Scientist: What is the target, and what does the starting design look like?

Colleague: The target is a bacterial 3-deoxy-7-phosphoheptulonate synthase, the enzyme that opens aromatic amino acid synthesis; the sequence may be one domain of it: MGAIGARTTESQVHRELASGLSCPVGFKNGTDGNLKIAIDAIGAASHSHHFLSVTKAGHSAIVHTGGNPDCHVILRGGKEPNYDAGHVSEAVEQLRAAGVTDKLMIDCSHANSRKDYTRQMEVAQDIADQLEQDGGNIMGVMVESHLVEGRQDKPEVYGKSITDACIGWGATEELLALLAGANTKRMARAG
The binder is a 65-residue miniprotein, and this is the starting template: NEEEELLNLYYYPFIIYVYFSPDGKRLYVIIKFKDKDDDDVYIIIILYYKNKKLIKIEQKYIKIR

The predicted pose of the binder on its target:
């Protein structure tokens, strides 16, 4: 099952996101690391779609496109992490061979963190390094976060997960700043 | 009920999707979590950066159902 980004046409959302931005839809690789199901889902979603959208004037509209070019894969690891440049390159090759978008998102958590929430920052640092070198195929990341880092068995501390262990909000802000800086450098080099 | 709402809001992870803008000046941050009815809720945040500093934030709340 792939992860789905927001696919929404609420009028207030489009007025605040800036005109023309389609909501992306991401599909995760399988838990064994296999990309095929995600690639097949992208292929199916690339055909014609109707989107409910909002114009800059705030009016609802139905948008018909020749396909959804904002679908993408999410690398979430498998038996081994798959966030490194080598695995990204292999994934890009598979995407291109299948004739779908070669842009991808990297999940910093799950198998890519080896289920150690503190490693999400290490994964993000690797991604930042990739962005600064080239990273043209990396369109974004996913993280598991909360207000307070870690996890707990019982709901005793507000803002701390009772399920998956998460990075805290301070670390989340650091991660966002890190990636924003790296992306700025990537785009400056491309200019 | 109210206790279930608090449990979902305060105790389940925020799944955060971060998209890089093509011009390198913005991050589109989508925060996903569950509400009291186990429906997916999304907060969409646009972070504007200049010289590696956050200079502007725009935010919107969305419930998908």
């Amino acid at each position: 099952m792939g992860a789905i980004g927001a696919r929404t046409t609420e009028s207030q959302v489009h007025r605040e996101l800036a005109s023309g931005l389609s909501c992306p839809v991401g599909f995760k690789n399988g838990t064994d690391g296999n990309l095929k199901i995600a690639i097949d889902a992208i292929g199916a979603a690339s055909h014609s779609h109707h989107f409910l959208s909002v114009t800059k004037a705030g009016h609802s509209a139905i948008v018909h496109t020749g396909g959804n070019p904002d679908c993408h894969v999410i690398l979430r690891g498998g038996k081994e992490p798959n966030y490194d440049a080598g695995h990204v390159s292999e994934a890009v090759e598979q995407l291109r061979a299948a004739g779908v978008t070669d842009k991808l998102m990297i999940d910093c958590s799950h198998a890519n963190s080896r289920k150690d929430y503190t490693r999400q920052m290490e994964v993000a640092q690797d991604i930042a390094d990739q962005l600064e070198q080239d990273g043209g195929n990396i369109m974004g990341v996913m993280v598991e976060s909360h207000l307070v880092e870690g996890r707990q068995d019982k709901p005793e501390v507000y803002g701390k997960s009772i399920t998956d262990a998460c990075i805290g909000w301070g670390a989340t802000e650091e991660l966002l700043a890190l990636l924003a800086g790296a992306n700025t450098k990537r785009m400056a080099r491309a200019g | 009920n109210e206790e279930e709402e608090l449990l979902n809001l305060y105790y389940y992870p925020f799944i955060i999707y971060v998209y890089f803008s093509p011009d390198g000046k913005r991050l589109y941050v989508i925060i996903k979590f569950k509400d009291k009815d186990d429906d997916d809720v999304y907060i969409i945040i646009i972070l504007y950066y200049k010289n590696k500093k956050l200079i502007k934030i725009e935010q919107k709340y969305i419930k998908i159902r």
Every structure and every binding outcome we discuss comes from a prediction model, not from an experiment.

Scientist: How does it sit?

Colleague: In the model, binder strand 1, from Phe14 to Phe20, lines up with a target strand and pairs backbone to backbone with Ser145, Val143, Val141 and Met139. The loop before it, Leu7 to Pro13, runs along target residues His146 and Pro155 to Cys166. Binder Leu27 and Tyr49 cover a greasy helical patch around the target's Ala180.

Scientist: Round 1 combines Y10G and F14L. Tyr10, in the loop, packs against target Tyr158, pairs with Gly159 and Lys160, and has a backbone bond to His146. Phe14, opening strand 1, pairs with Ser145 and packs on His146 and Leu147. Is this variant predicted to be the better binder?

Colleague: No, predicted worse. Gly10 keeps only the backbone bond to His146. Leu14 keeps its pairing and touches Ser145 and His146. Glycine has no side chain to cover Tyr158, which may be the cost, but the two edits aren't separated. The template stays.

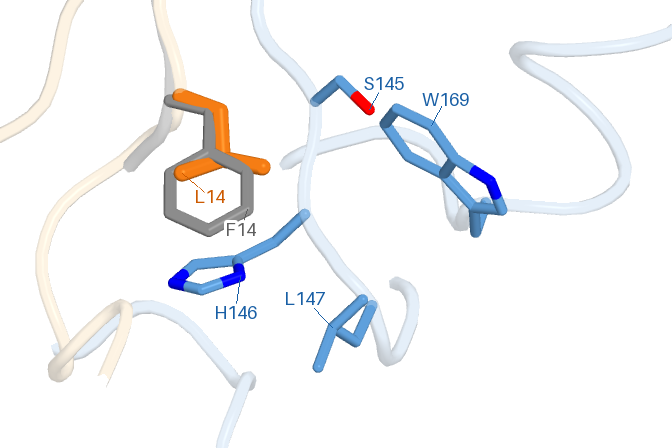
Close-up of F14L, with the old side chain in gray, the new one in orange and the target's Ser145, His146, Leu147 and Trp169 in blue. Throughout, dashed lines are the polar contacts of just the one model drawn; the text follows the consensus of the predictions, so the two can differ.

Scientist: Round 2 is Y17P. Tyr17, mid-strand, packs on the target's Met105 and Met142. Does the edit improve predicted binding?

Colleague: No, the model has it making binding worse. Pro17 keeps Met105 but loses Met142, and binder Leu7, Phe14 and Ile15 each lose a contact too. Proline is smaller and tends to disrupt strands, a likely reason. The template is unchanged.

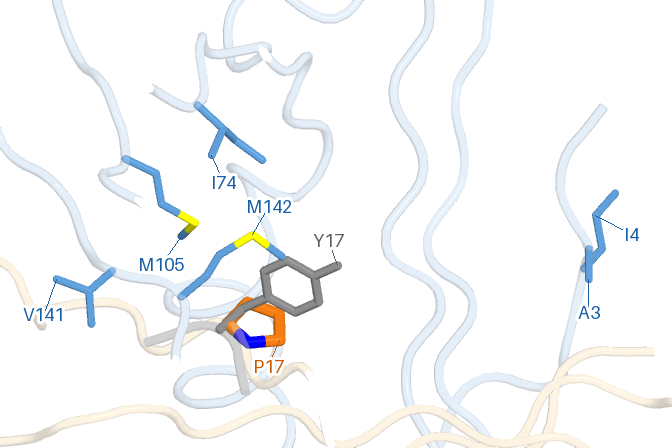
Close-up of Y17P near the target's Met105 and Met142.

Scientist: Round 3 pairs P13K with F14L. Pro13, at the end of the loop, packs on the target's Ser161 and Cys166; Phe14 is as before. Does the variant show enhanced predicted affinity over the template?

Colleague: No, comparable. Lys13 forms salt bridges with the target's Glu144 and Asp164, and its backbone bonds to Thr163. Leu14 again keeps its Ser145 pairing. The charges match well, yet no net gain is predicted, and the contacts don't say why. Neither edit is kept.

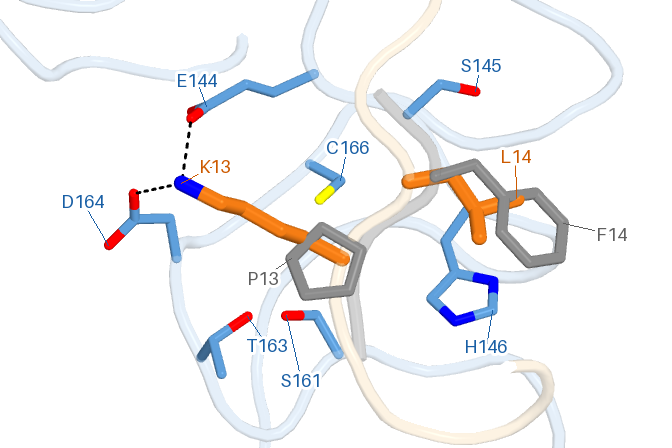
Close-up of P13K and F14L, with the target's Glu144, Ser145, His146 and Asp164 among the residues drawn.

Scientist: Round 4 has I15L and I64W. Ile15, in strand 1, packs on the target's Met142 and Glu144; Ile64, in strand 4, has no steady contact. Is this one predicted to be better?

Colleague: No, predicted comparable. Leu15 keeps Glu144 and loses Met142, while Trp64 still finds no steady partner. Leucine is much like isoleucine, which fits a flat result. The template stays.

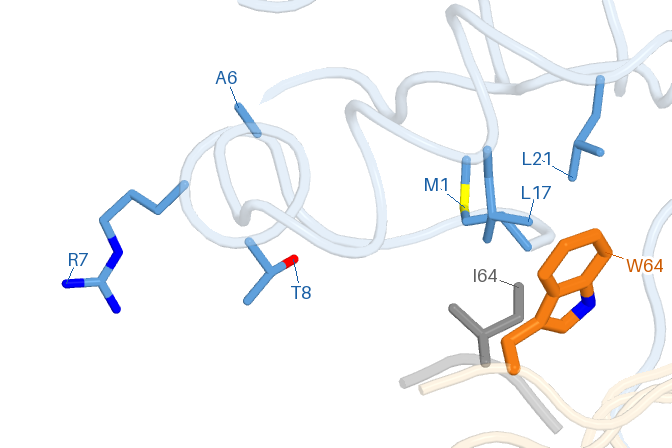
Close-up of I64W, with the target's Arg7, Leu17 and Leu21 among the residues drawn.

Scientist: Round 5 brings L7Y and Y12F, both in the loop. Leu7 packs on target Pro155. Tyr12 packs on Ile162 and Thr163, with a backbone bond to His146. Do they improve predicted binding?

Colleague: No, they're roughly neutral. Tyr7 loses Pro155, while Phe12 keeps everything Tyr12 had. The hydroxyl of Tyr12 had no listed role, so losing it plausibly costs little. Neither edit is carried forward.

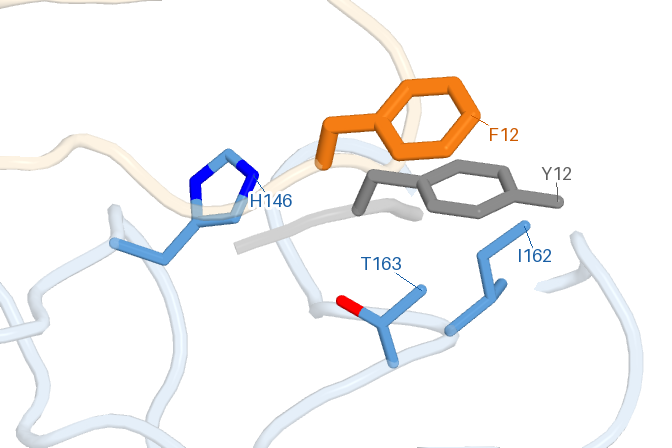
Close-up of Y12F near the target's His146, Ile162 and Thr163.

Scientist: Round 6 joins E2F to F14L. Glu2, near the start of the chain, touches nothing steadily; Phe14 is still as in the starting design. Is predicted affinity enhanced over the template?

Colleague: Yes, enhanced. Phe2 now packs on the target's Trp169, and Leu14 reaches Trp169 as well as Ser145 and His146. Tyr10 gives up Tyr158, but the backbones of Leu6 and Leu7 bond to that residue instead. An aromatic side chain should suit Trp169 better than a charged one, though the edits aren't separated. Both join the template.

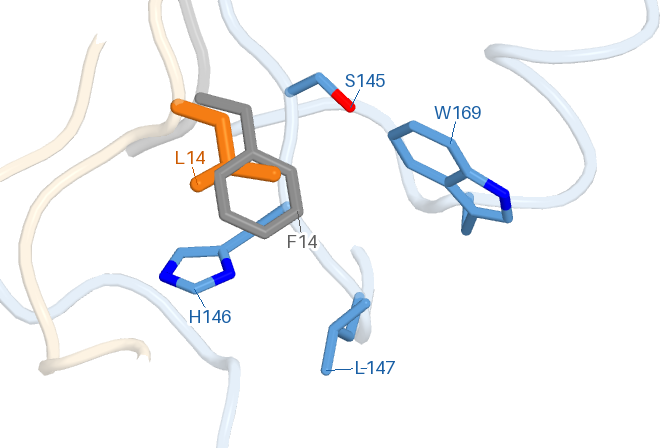
Close-up of F14L near the target's Ser145, His146, Leu147 and Trp169.

Scientist: Round 7 changes strand 4 with Q59M and I62T. In the new template, neither residue has a steady target contact. Is the variant predicted to be better?

Colleague: No, predicted comparable. Met59 and Thr62 don't gain any contact either, which fits. Phe2 does lose Trp169 in this pose, and the contacts don't explain why that goes unpunished. The template holds.

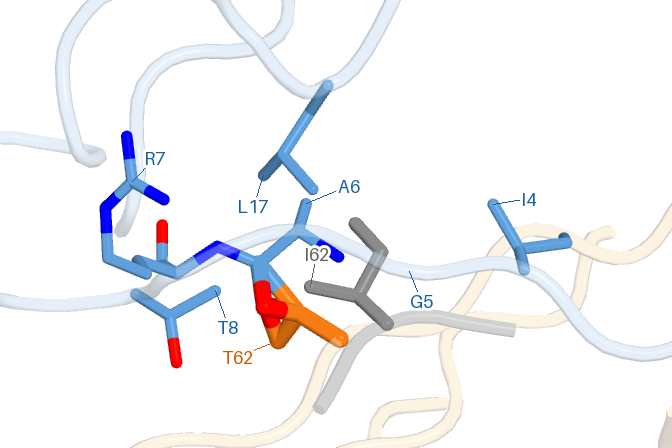
Close-up of I62T, with the target's Ile4, Arg7 and Leu17 among the residues drawn.

Scientist: Round 8 is E5L, a loop position with no steady contact. Does it improve predicted binding?

Colleague: Yes. Leu5 itself still touches nothing steadily. Nearby, Leu9 gains target Tyr158, but Leu7 loses its backbone bond to that same residue. The contacts don't really account for the gain. E5L joins the template.

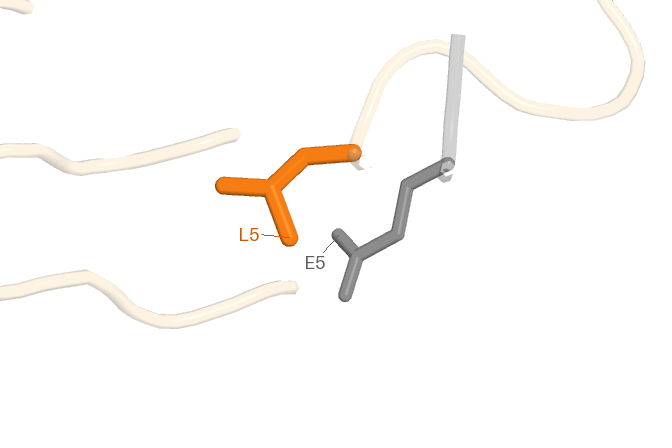
Close-up of E5L, with no target residue close enough to be drawn.

Scientist: Round 9 is L6F. Leu6, in the loop, packs on the target's Trp169. Does the larger ring enhance predicted affinity?

Colleague: No, comparable. Phe6 keeps Trp169, adds Leu147, and its backbone bonds to Tyr158. Both side chains are greasy, so the spot may accept either. The template keeps Leu6.

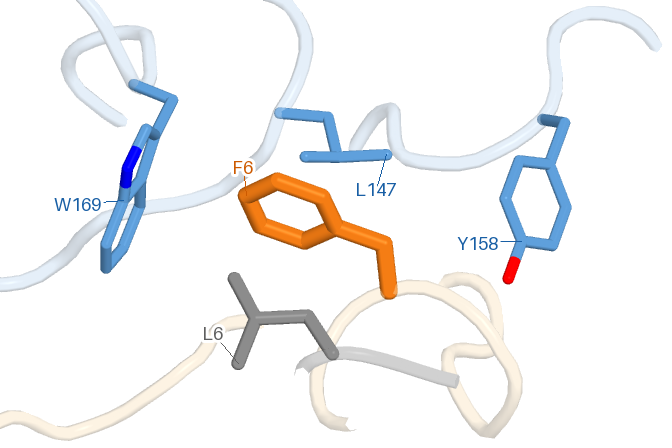
Close-up of L6F near the target's Leu147, Tyr158 and Trp169.

Scientist: Round 10 is L14K. Leu14 pairs with target Ser145 and packs on Ser145 and His146. Is the lysine variant predicted to be the better binder?

Colleague: No, predicted far worse. Lys14 keeps the pairing and gains a salt bridge to Asp164 and a hydrogen bond to Thr163. It loses the packing on His146, however, and Leu9 lets go of His146, Leu147 and Tyr158. Putting a charge in a greasy spot probably costs more than the salt bridge returns. As a single edit, it owns the loss. Leu14 stays.

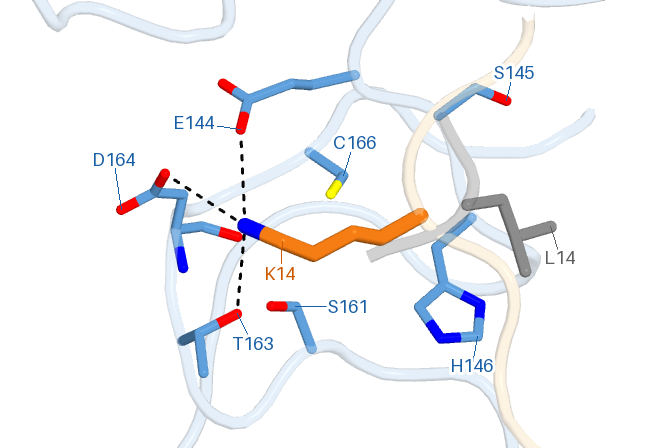
Close-up of L14K, with the target's Ser145, His146, Thr163 and Asp164 among the residues drawn.

Scientist: Round 11 has F2V and E3Y. Phe2 and Glu3 both pack on the target's Trp169. Do these edits improve predicted binding?

Colleague: No, they make it worse. Val2 loses Trp169, while Tyr3 still touches it. Valine is smaller and not aromatic, so it may simply cover less, though E3Y could share the blame. The template stays.

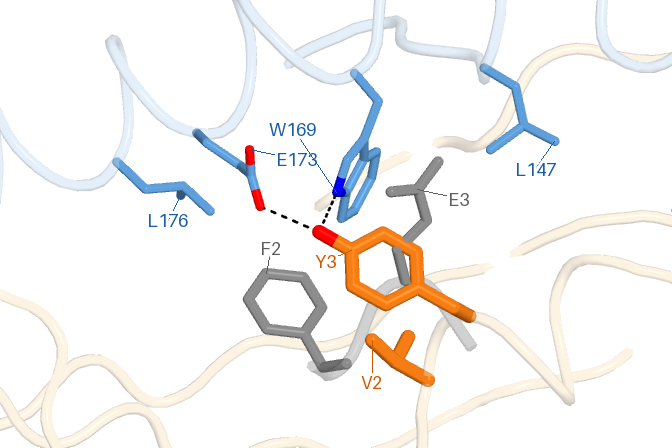
Close-up of E3Y and F2V near the target's Leu147, Trp169, Glu173 and Leu176.

Scientist: Round 12 sets F2H beside Y11F. Phe2 is on Trp169. Tyr11, in the loop, packs on the target's Pro155 and Ile162, pairs with Ile162, and its side chain bonds to the backbone of Pro155. Is predicted affinity enhanced?

Colleague: No, diminished. His2 makes no steady contact. Phe11 has no hydroxyl, so the bond to Pro155 goes, although it adds packing on Val157 and Tyr158. Either loss could matter. Neither edit is kept.

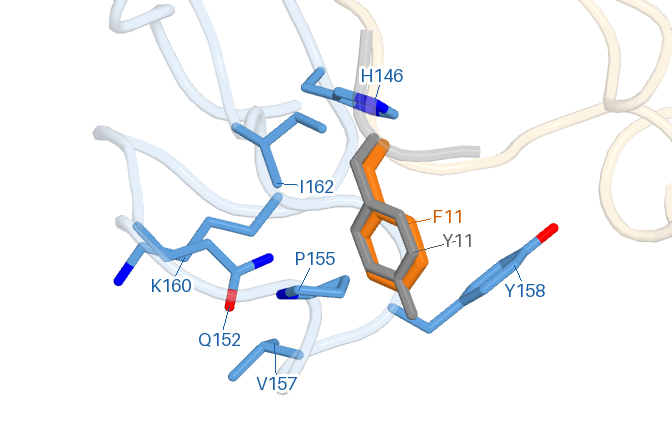
Close-up of Y11F, with the target's Pro155, Val157, Tyr158 and Ile162 among the residues drawn.

Scientist: Round 13 is L9V. Leu9, in the loop, packs on the target's His146, Leu147 and Tyr158, with a backbone bond to Tyr158. Is valine predicted to be better?

Colleague: No, predicted comparable. Val9 keeps all three packing contacts and loses the backbone bond. It is smaller but still greasy, which may be enough. Leu9 remains.

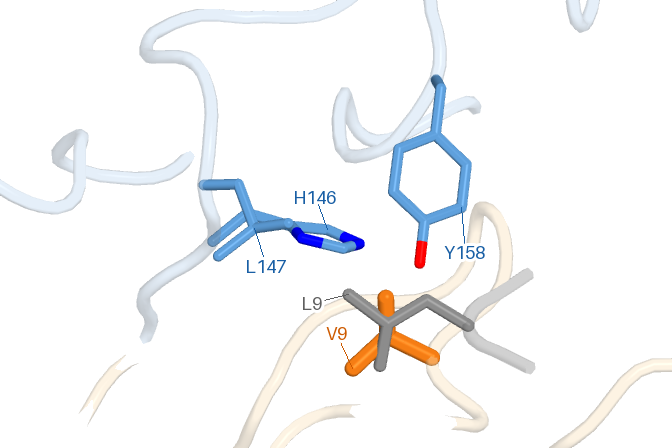
Close-up of L9V near the target's His146, Leu147 and Tyr158.

Scientist: Round 14 combines E3I and I30Y. Glu3 packs on Trp169; Ile30, in strand 2, has no steady contact. Does that improve predicted binding?

Colleague: No, it's roughly neutral. Ile3 touches Leu147 and Trp169, and Tyr30 reaches the target's Pro24. Both sites gain a contact without a predicted benefit, and the model gives no clear reason. The template is unchanged.

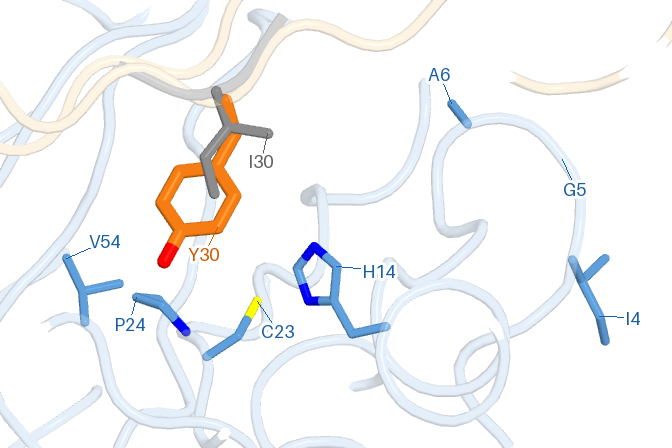
Close-up of I30Y, with the target's Ile4, His14 and Pro24 among the residues drawn.

Scientist: Round 15 brings I15E and V18I, both in strand 1. Ile15 packs on the target's Met142 and Glu144. Val18 pairs with Val141 and packs on Val141 and Leu176. Is predicted affinity enhanced over the template?

Colleague: Yes, enhanced. Glu15 keeps Met142 and drops Glu144. Ile18 keeps the pairing and Leu176, while Phe20 gains Val141 and Leu47 gains Leu176. The bulkier isoleucine may suit this greasy patch; a glutamate near Glu144 has no obvious appeal. The edits aren't separated, and both join the template.

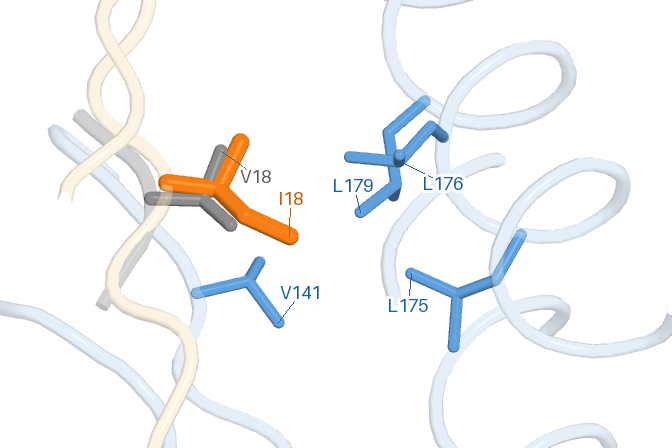
Close-up of V18I near the target's Val141, Leu175, Leu176 and Leu179.

Scientist: Round 16 puts L9V with P13K. Leu9 has the contacts we covered, and Pro13 now packs only on Cys166. Is this variant predicted to be better?

Colleague: No, predicted worse. Val9 keeps His146 and the backbone bond but loses Leu147 and Tyr158. Lys13 again forms salt bridges with Glu144 and Asp164, but Glu15 now sits close to Glu144, like charge near like. L9V alone was neutral on the earlier template, so suspicion leans towards P13K, without proof. The template stays.

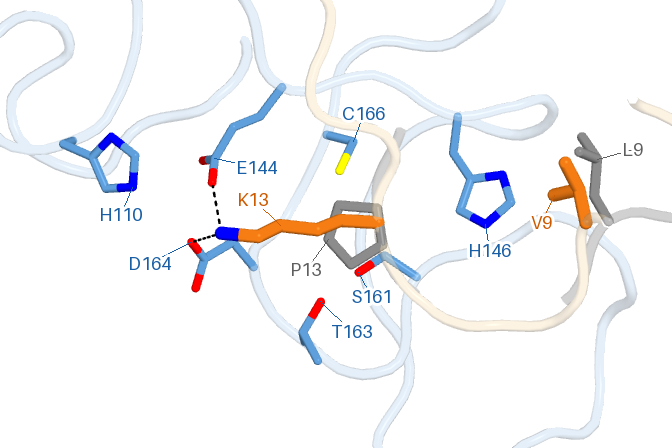
Close-up of P13K and L9V, with the target's Glu144, His146, Thr163 and Asp164 among the residues drawn.

Scientist: Round 17 has L9V with K56P. Leu9 is as before, and Lys56, in strand 4, touches nothing steadily. Do they improve predicted binding?

Colleague: No, they're roughly neutral. Val9 keeps every contact Leu9 had, and Pro56 makes none. That fits a loop site that tolerates either greasy residue. Neither edit is adopted.

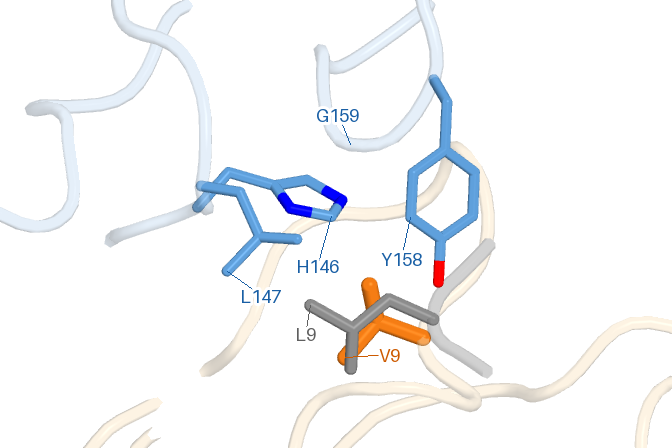
Close-up of L9V near the target's His146, Leu147, Tyr158 and Gly159.

Scientist: So which design is best overall?

Colleague: The Round 15 template, carrying E2F, E5L, F14L, I15E and V18I. It is predicted to bind far better than the start: NFEELLLNLYYYPLEIYIYFSPDGKRLYVIIKFKDKDDDDVYIIIILYYKNKKLIKIEQKYIKIR

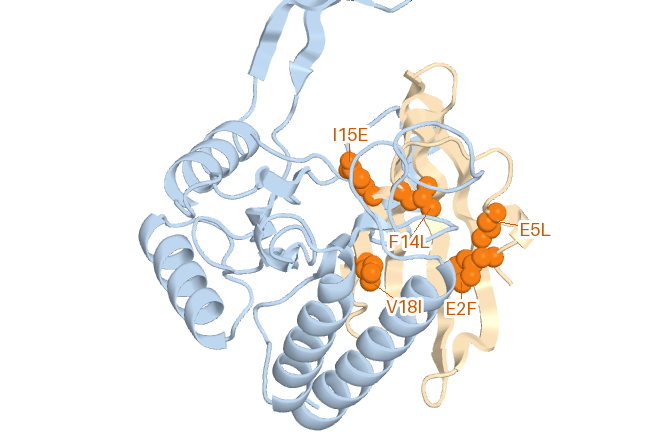
The whole final complex, with the target in pale blue, the binder in pale orange and the side chains that differ from the start as orange spheres.

Scientist: What does this target want from a binder?

Colleague: The predictions favor a strand that pairs with target residues 139 to 145 and carries greasy or aromatic side chains. Position 14 wants leucine or something similarly greasy; lysine there is the clearest thing to avoid. Tyr17 should stay, or at least not become proline. Isoleucine at 18 looks good, though it arrived with I15E. Position 15 seems tolerant.

Scientist: And outside the strand?

Colleague: An aromatic at position 2 looks favorable against Trp169: it came in with a gain, and both replacements fared worse, though always alongside another edit. Positions 6 and 9 want something greasy, with some freedom in size. Keeping Tyr10 and Tyr11 looks prudent, but neither was tested alone. Leucine at 5 is favored over glutamate for reasons the contacts don't show. And be wary of adding charge for its own sake: lysine at 13 or 14 finds acidic partners on the target, yet never with a predicted gain.